Client: The target is a SnoaL-like domain from Bordetella trematum: MRKMLRLTTIALPLALLAAQGHAAALDQAQARLKAIAANDLPAVMAEYGAQPRFEWVGGPLDGSYADAQAINAVWQRFFAAQGPLKVTVGTIDEAANPKGATVSADLLLEGKSALTLRYVLTYRDGKLVNEVWQVAPRAGLTAPR

The starting minibinder is: MSPPEKVRKFLDSQLEKFRESLKQGKEEEARNLFESYIKWYKKKYGDEVDKVLKEVKEEFEKLVEEVRKELS

Here is the predicted structure of the unmutated complex.
């Protein structure tokens, strides 16, 4: 009985180290939602990698945006239209491996108007390389986490 | 962190992205993006950031000149 307890104790530290890498993308995504809520354009733009891709699906801003100038213009138009936002997060999930992480969040955004969407964010080396903004009815009102 | 420090740190973090855009011949795009940040910071923080905004504008123009010389 003595030897099994010692082996179990040794294994726990290694698992804890692996888990820290996976939590970083969730923290980045939640910080990004706060920046979006505050209309903080520099903070929103700061995370993009060298060749970002942004798919905005639905509404007046519908389009595929593949450079920083185009993405910056989209955010400026969105912030001008909505102003500061209240963000309600429905579900939020992360999938990750050593090459990167993808976060998927169901959101209700409330500014000058209300918007429900699924927001998908792919990070590589701590940089945002791809995002999808899928306008969808009732996406942000699922069970809380 | 003070507003001038926030401006400096953000624009410093963007310098390599601006340099790469300029090397690709995208000078107008890089300038438009840079100016959008300048306008945002001035609107957000007012006169408090005037000095740092002048400094980073001079640095951006120096970067543009440096890349033009490298490409010539």
């Amino acid at each position: 009985m003595r030897k099994m307890l010692r082996l179990t104790t040794i294994a726990l530290p290694l698992a804890l180290l692996a888990a820290q890498g996976h939590a970083a993308a969730l923290d980045q995504a939640q910080a990004r939602l706060k920046a979006i809520a505050a209309n903080d354009l520099p903070a929103v733009m700061a995370e993009y990698g060298a060749q970002p891709r942004f798919e905005w699906v639905g509404g007046p801003l519908d389009g595929s945006y593949a450079d920083a100038q185009a993405i910056n213009a989209v955010w400026q138009r969105f912030f001008a239209a909505q102003g500061p936002l209240k963000v309600t997060v429905g579900t939020i999930d992360e999938a990750a491996n050593p090459k990167g992480a993808t976060v998927s969040a169901d959101l209700l955004l409330e500014g000058k108007s209300a918007l429900t969407l699924r927001y998908v964010l792919t990070y590589r080396d701590g940089k945002l390389v791809n995002e999808v903004w899928q306008v969808a009815p009732r996406a942000g009102l699922t069970a809380p986490r | 962190m003070s507003p001038p420090e926030k401006v400096r740190k953000f624009l410093d973090s963007q310098l390599e992205k601006f340099r790469e855009s300029l090397k690709q011949g995208k000078e107008e795009e890089a300038r438009n993006l840079f100016e959008s940040y300048i306008k945002w910071y001035k609107k957000k923080y007012g006169d408090e950031v005037d000095k740092v905004l002048k400094e980073v504008k001079e640095e951006f123009e120096k970067l543009v000149e440096e890349v033009r010389k490298e490409l010539s």

Consultant: Every structure and binding outcome here comes from computation rather than measurement.

Client: Binder S36, on helix 2, hydrogen-bonds to target N72. Would S36->N be a step backward?

Consultant: Yes, predicted binding worsens, and the mutant has no reliable placement on the target. Asparagine can also hydrogen-bond, but may be too large here. We keep serine.

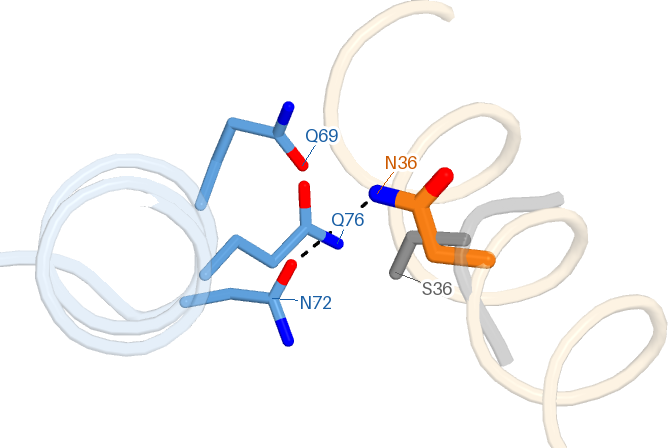
S36->N near target Q69, N72 and Q76, with the old side chain gray, the new one orange and target residues blue. In every panel, a dashed line is a polar contact in that particular model; a bond that most other predictions lack is treated as absent in the text.

Client: F10, on helix 1, rests against target P42 and A46, while binder N32 grazes target Q69. Is F10->Y with N32->H predicted to bind more tightly or more loosely than the baseline?

Consultant: More loosely, by prediction, and its pose is uncertain. A hydroxyl may suit that nonpolar patch poorly, but either mutation could be responsible.

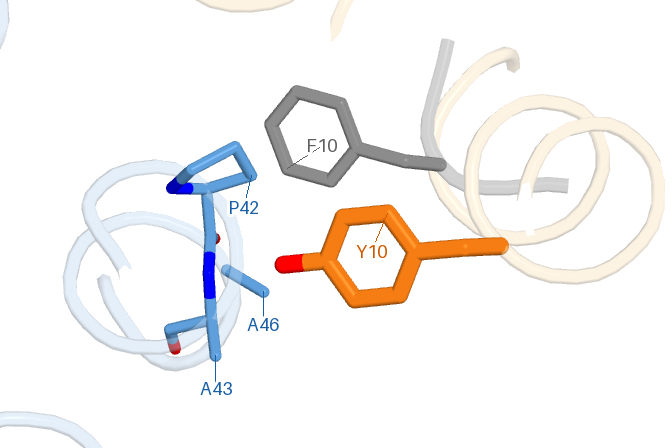
F10->Y near target P42, A43 and A46.

Client: Y37, on helix 2, lies against target M45. Would Y37->K together with F10->L be expected to raise or lower binding?

Consultant: Lower it, most likely. No dependable pose emerges. Both aromatic rings go and a charge arrives beside methionine, so weaker packing is plausible, though we cannot divide the blame.

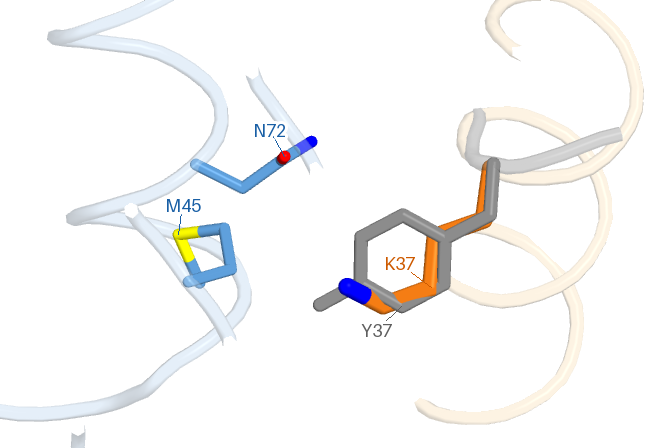
Y37->K, overlaid on the baseline pose, near target M45 and N72.

Client: M1, at the binder's N-terminus, makes no lasting target contact. Would M1->E be a setback?

Consultant: No, a large predicted step forward, and this becomes the baseline. E1 also stays clear of the target, although binder S36 gains a hydrogen bond to target Q76. Glutamate might stabilize the start of helix 1, but the contacts do not explain how it helps.

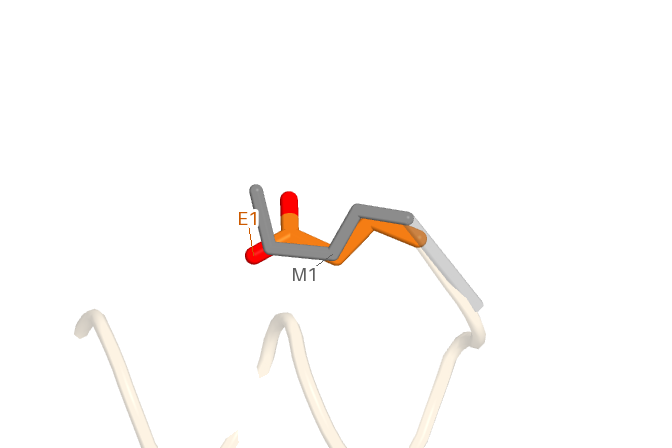
M1->E, with no target residue close enough to draw.

Client: D47, on helix 3, also has no steady contact with the target. Is the D47->E mutant modelled as tighter or looser?

Consultant: Neither; it is predicted to bind about as well. E47 keeps the charge and likewise makes no lasting contact, so presumably little changes. D47 stays.

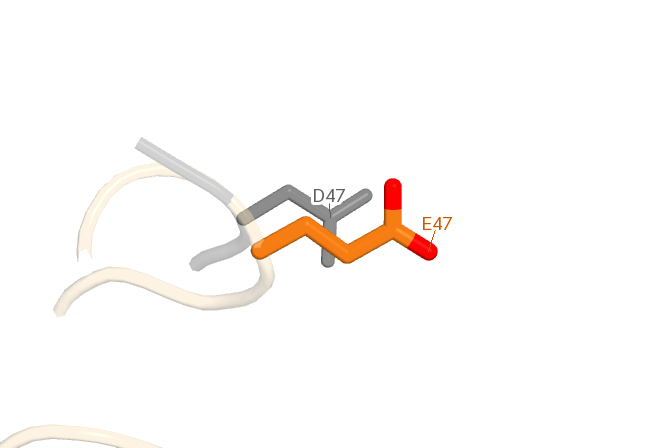
D47->E, with no target residue in range.

Client: E29, on helix 2, leans on target Q69. Is E29->T expected to raise or lower binding?

Consultant: Raise it, according to the prediction, so T29 joins the baseline. It still touches Q69. A shorter, uncharged side chain may fit there more comfortably, though the unchanged contact leaves the reason open.

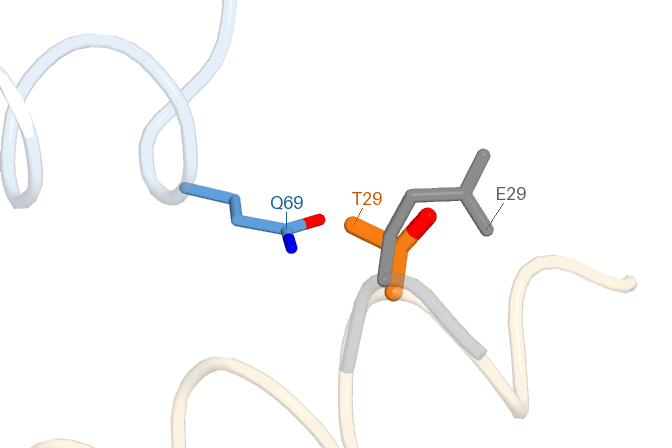
E29->T beside target Q69.

Client: L15, on helix 1, makes no steady target contact, and Y41, on helix 2, meets target P42. Would L15->K with Y41->F be a step backward?

Consultant: No, a predicted step forward, and both are carried on. F41 still meets P42, K15 stays off the interface, and binder L33 picks up target Q69. Shedding a hydroxyl may suit the proline contact, and lysine may suit a solvent-facing position, but neither gets individual credit.

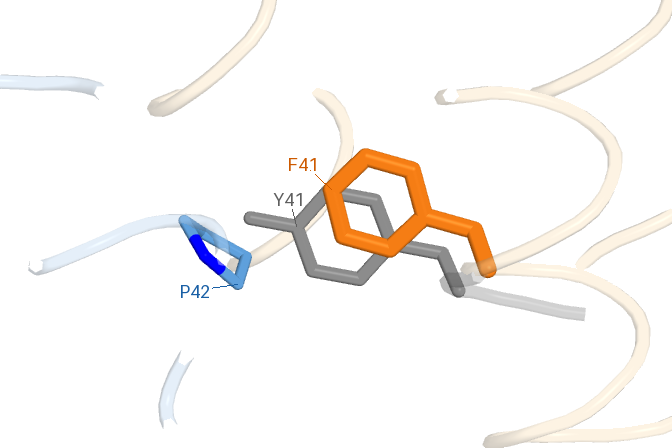
Y41->F beside target P42.

Client: K17, on helix 1, now hydrogen-bonds to the backbone of target A46 and Y48. Is K17->W expected to bind more tightly or more loosely?

Consultant: Far more loosely, the prediction says. W17 settles against target A68 and the backbone bonds vanish. The ring apparently cannot replace a flexible, charged donor reaching for carbonyl oxygens.

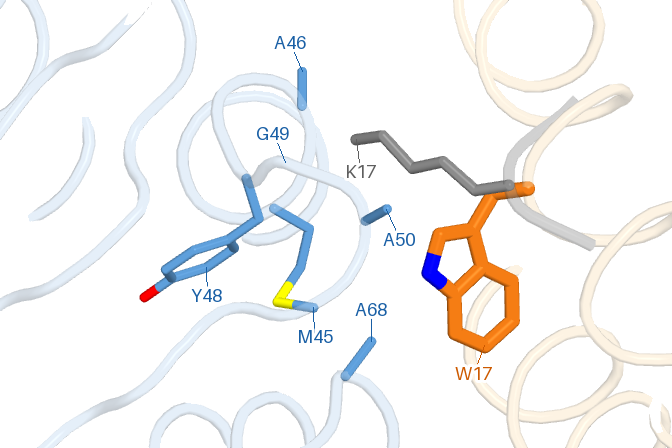
K17->W near target A46, Y48 and A68.

Client: W40, on helix 2, covers target L41 and P42. Which way would W40->L move predicted binding?

Consultant: Sharply down, most likely, with no trustworthy pose. Leucine is hydrophobic too, so the broad face of tryptophan is probably what this patch needs.

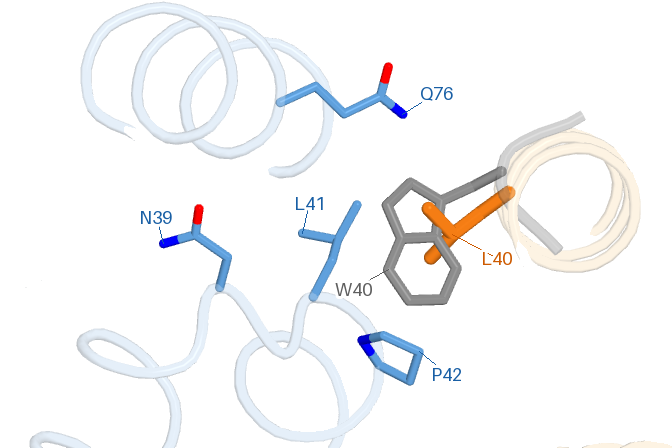
W40->L near target N39, L41, P42 and Q76.

Client: L33, on helix 2, nestles against target A68, Q69 and N72. Would L33->D set the binder back?

Consultant: Yes, predicted binding worsens greatly. D33 retains Q69 and N72 but loses A68, and binder S36 lets go of target Q76. Binder Y37 adds target L41 and P42, and binder W40 bonds to the backbone of target N39, without making up the loss. Partly burying a charge in place of leucine is probably costly.

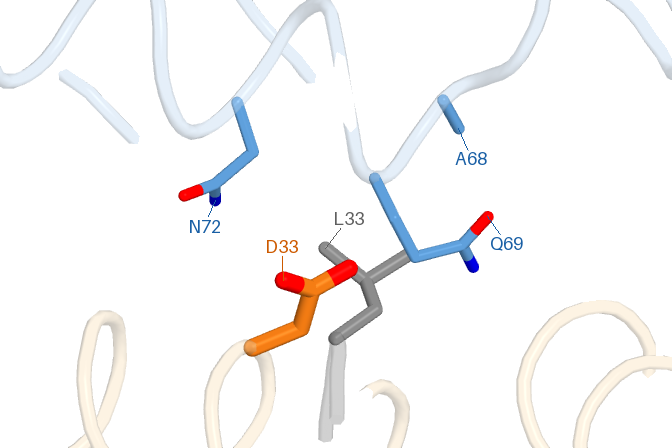
L33->D near target A68, Q69 and N72.

Client: S36 now hydrogen-bonds to target N72 and Q76. Is S36->K computed to be tighter or looser than the baseline?

Consultant: Much looser in the prediction, and its position on the target is unresolved. Together with the asparagine result, this suggests a tight space that suits a small hydroxyl.

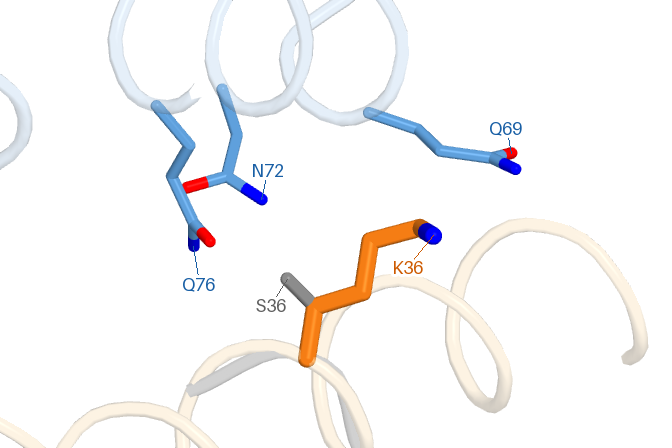
S36->K, overlaid on the baseline pose, near target Q69, N72 and Q76.

Client: F10 now touches target P42, M45 and A46, and K17 holds the target backbone. Would F10->N with K17->V be predicted to raise or lower binding?

Consultant: It is expected to lower it greatly. N10 touches and hydrogen-bonds to P42 but loses M45 and A46, while V17 only brushes target Y48, G49 and A68. Binder Q14, Y37 and W40 gain contacts, while L33 loses target Q69 and S36 loses target Q76. Reduced nonpolar packing and the missing lysine bonds may both contribute.

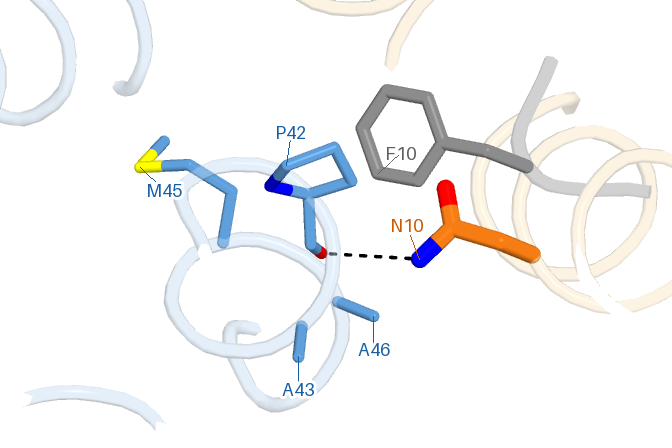
F10->N near target P42, M45 and A46.

Client: N32 skims target Q69, and Y37 sits on target M45. Would N32->P with Y37->R be a step backward?

Consultant: Yes, a large predicted one, with no convincing pose. Proline may distort helix 2, and arginine may pack poorly on methionine. This mutant cannot separate the effects.

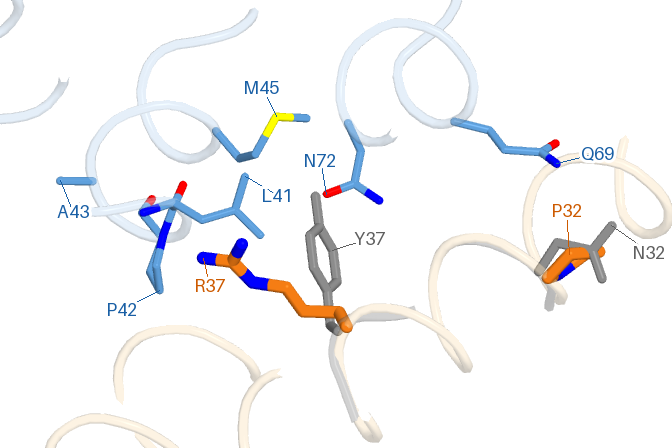
Y37->R and N32->P, overlaid on the baseline pose, near target M45, Q69 and N72.

Client: Back to F10 and its patch of target P42, M45 and A46. Is F10->W alone predicted to bind more tightly or more loosely?

Consultant: Far more loosely, as modelled, and no placement is reliable. The larger ring probably overfills the site. Since leucine, asparagine and tyrosine also appeared only in designs predicted to be weaker, albeit with other mutations, phenylalanine's particular shape may matter.

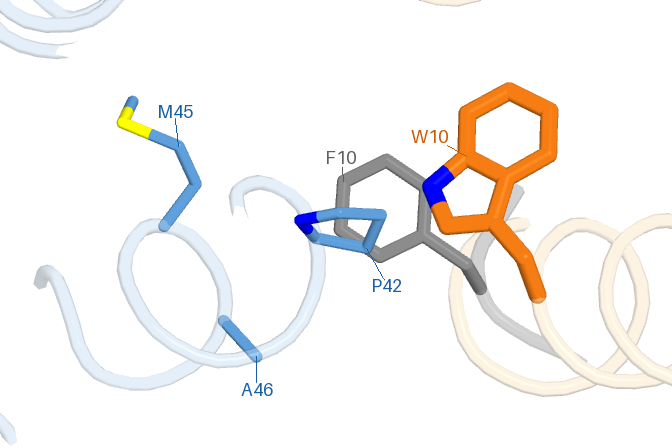
F10->W near target P42, M45 and A46.

Client: K17 bonds to the backbone of target A46 and Y48. Would K17->R be expected to raise or lower binding?

Consultant: Neither; it would likely leave predicted binding about unchanged. R17 bonds to the backbone of target Y48 and G49 and touches target A68. Another long, positive donor seems able to do the same job. The baseline keeps lysine.

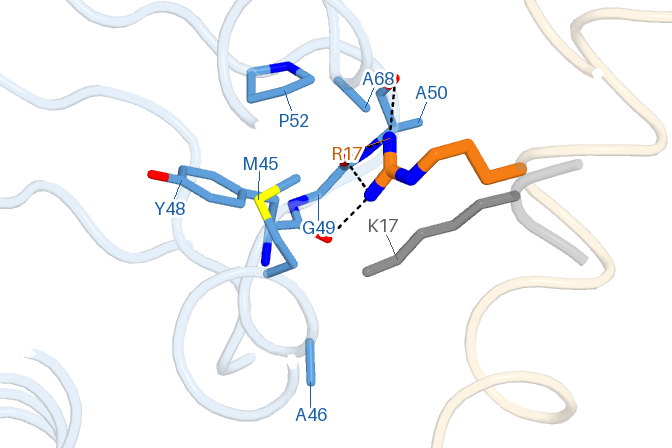
K17->R near target A46, Y48, G49 and A68.

Client: Would K17->F, at that same backbone-bonding position, be a step backward?

Consultant: Yes, predicted binding falls steeply. F17 rests on target A50 and A68, and binder W40 adds target Q76, but the backbone bonds are gone. Across lysine, arginine, tryptophan, valine and phenylalanine, keeping those bonds appears to matter more than added packing.

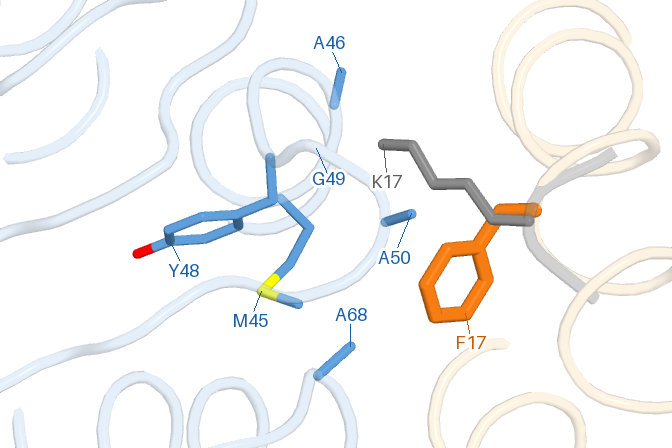
K17->F near target Y48, A50 and A68.

Client: Which design is best overall?

Consultant: The one carrying M1->E, L15->K, E29->T and Y41->F. It has a confidently modelled interface and is predicted to bind far better than the start: ESPPEKVRKFLDSQKEKFRESLKQGKEETARNLFESYIKWFKKKYGDEVDKVLKEVKEEFEKLVEEVRKELS

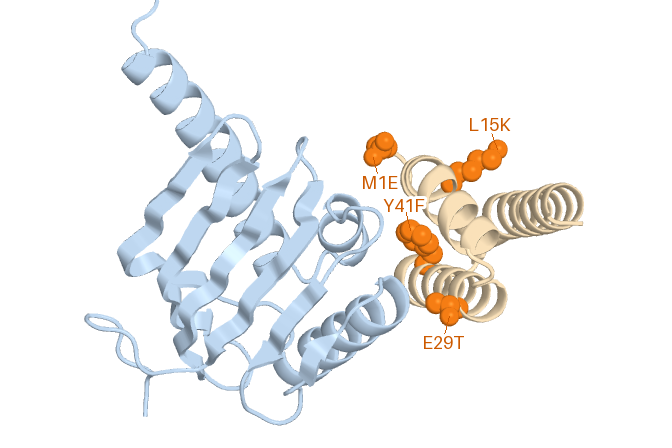
The final complex, with the target pale blue, the binder pale orange and the changed side chains as orange spheres.

Client: What does this target want from a binder?

Consultant: The predictions favor aromatic cover for target L41, P42, M45 and A46, supplied by binder F10, Y37, W40 and F41. The case is clearest for F10 and W40, since positions 37 and 41 only changed alongside other mutations. They also favor lysine or arginine at binder position 17, reaching the backbone around target Y48.

Along the target helix bearing A68, Q69, N72 and Q76, they favor a nonpolar leucine at binder position 33, a small hydrogen-bonding serine at 36, and threonine over glutamate at 29. Away from the interface, glutamate at position 1 is favored for unclear reasons.

They argue against enlarging F10 or S36, shrinking W40, putting an acid at 33 and making 17 hydrophobic. Positive charge at 37 and proline within helix 2 are also suspect, though neither was tried alone.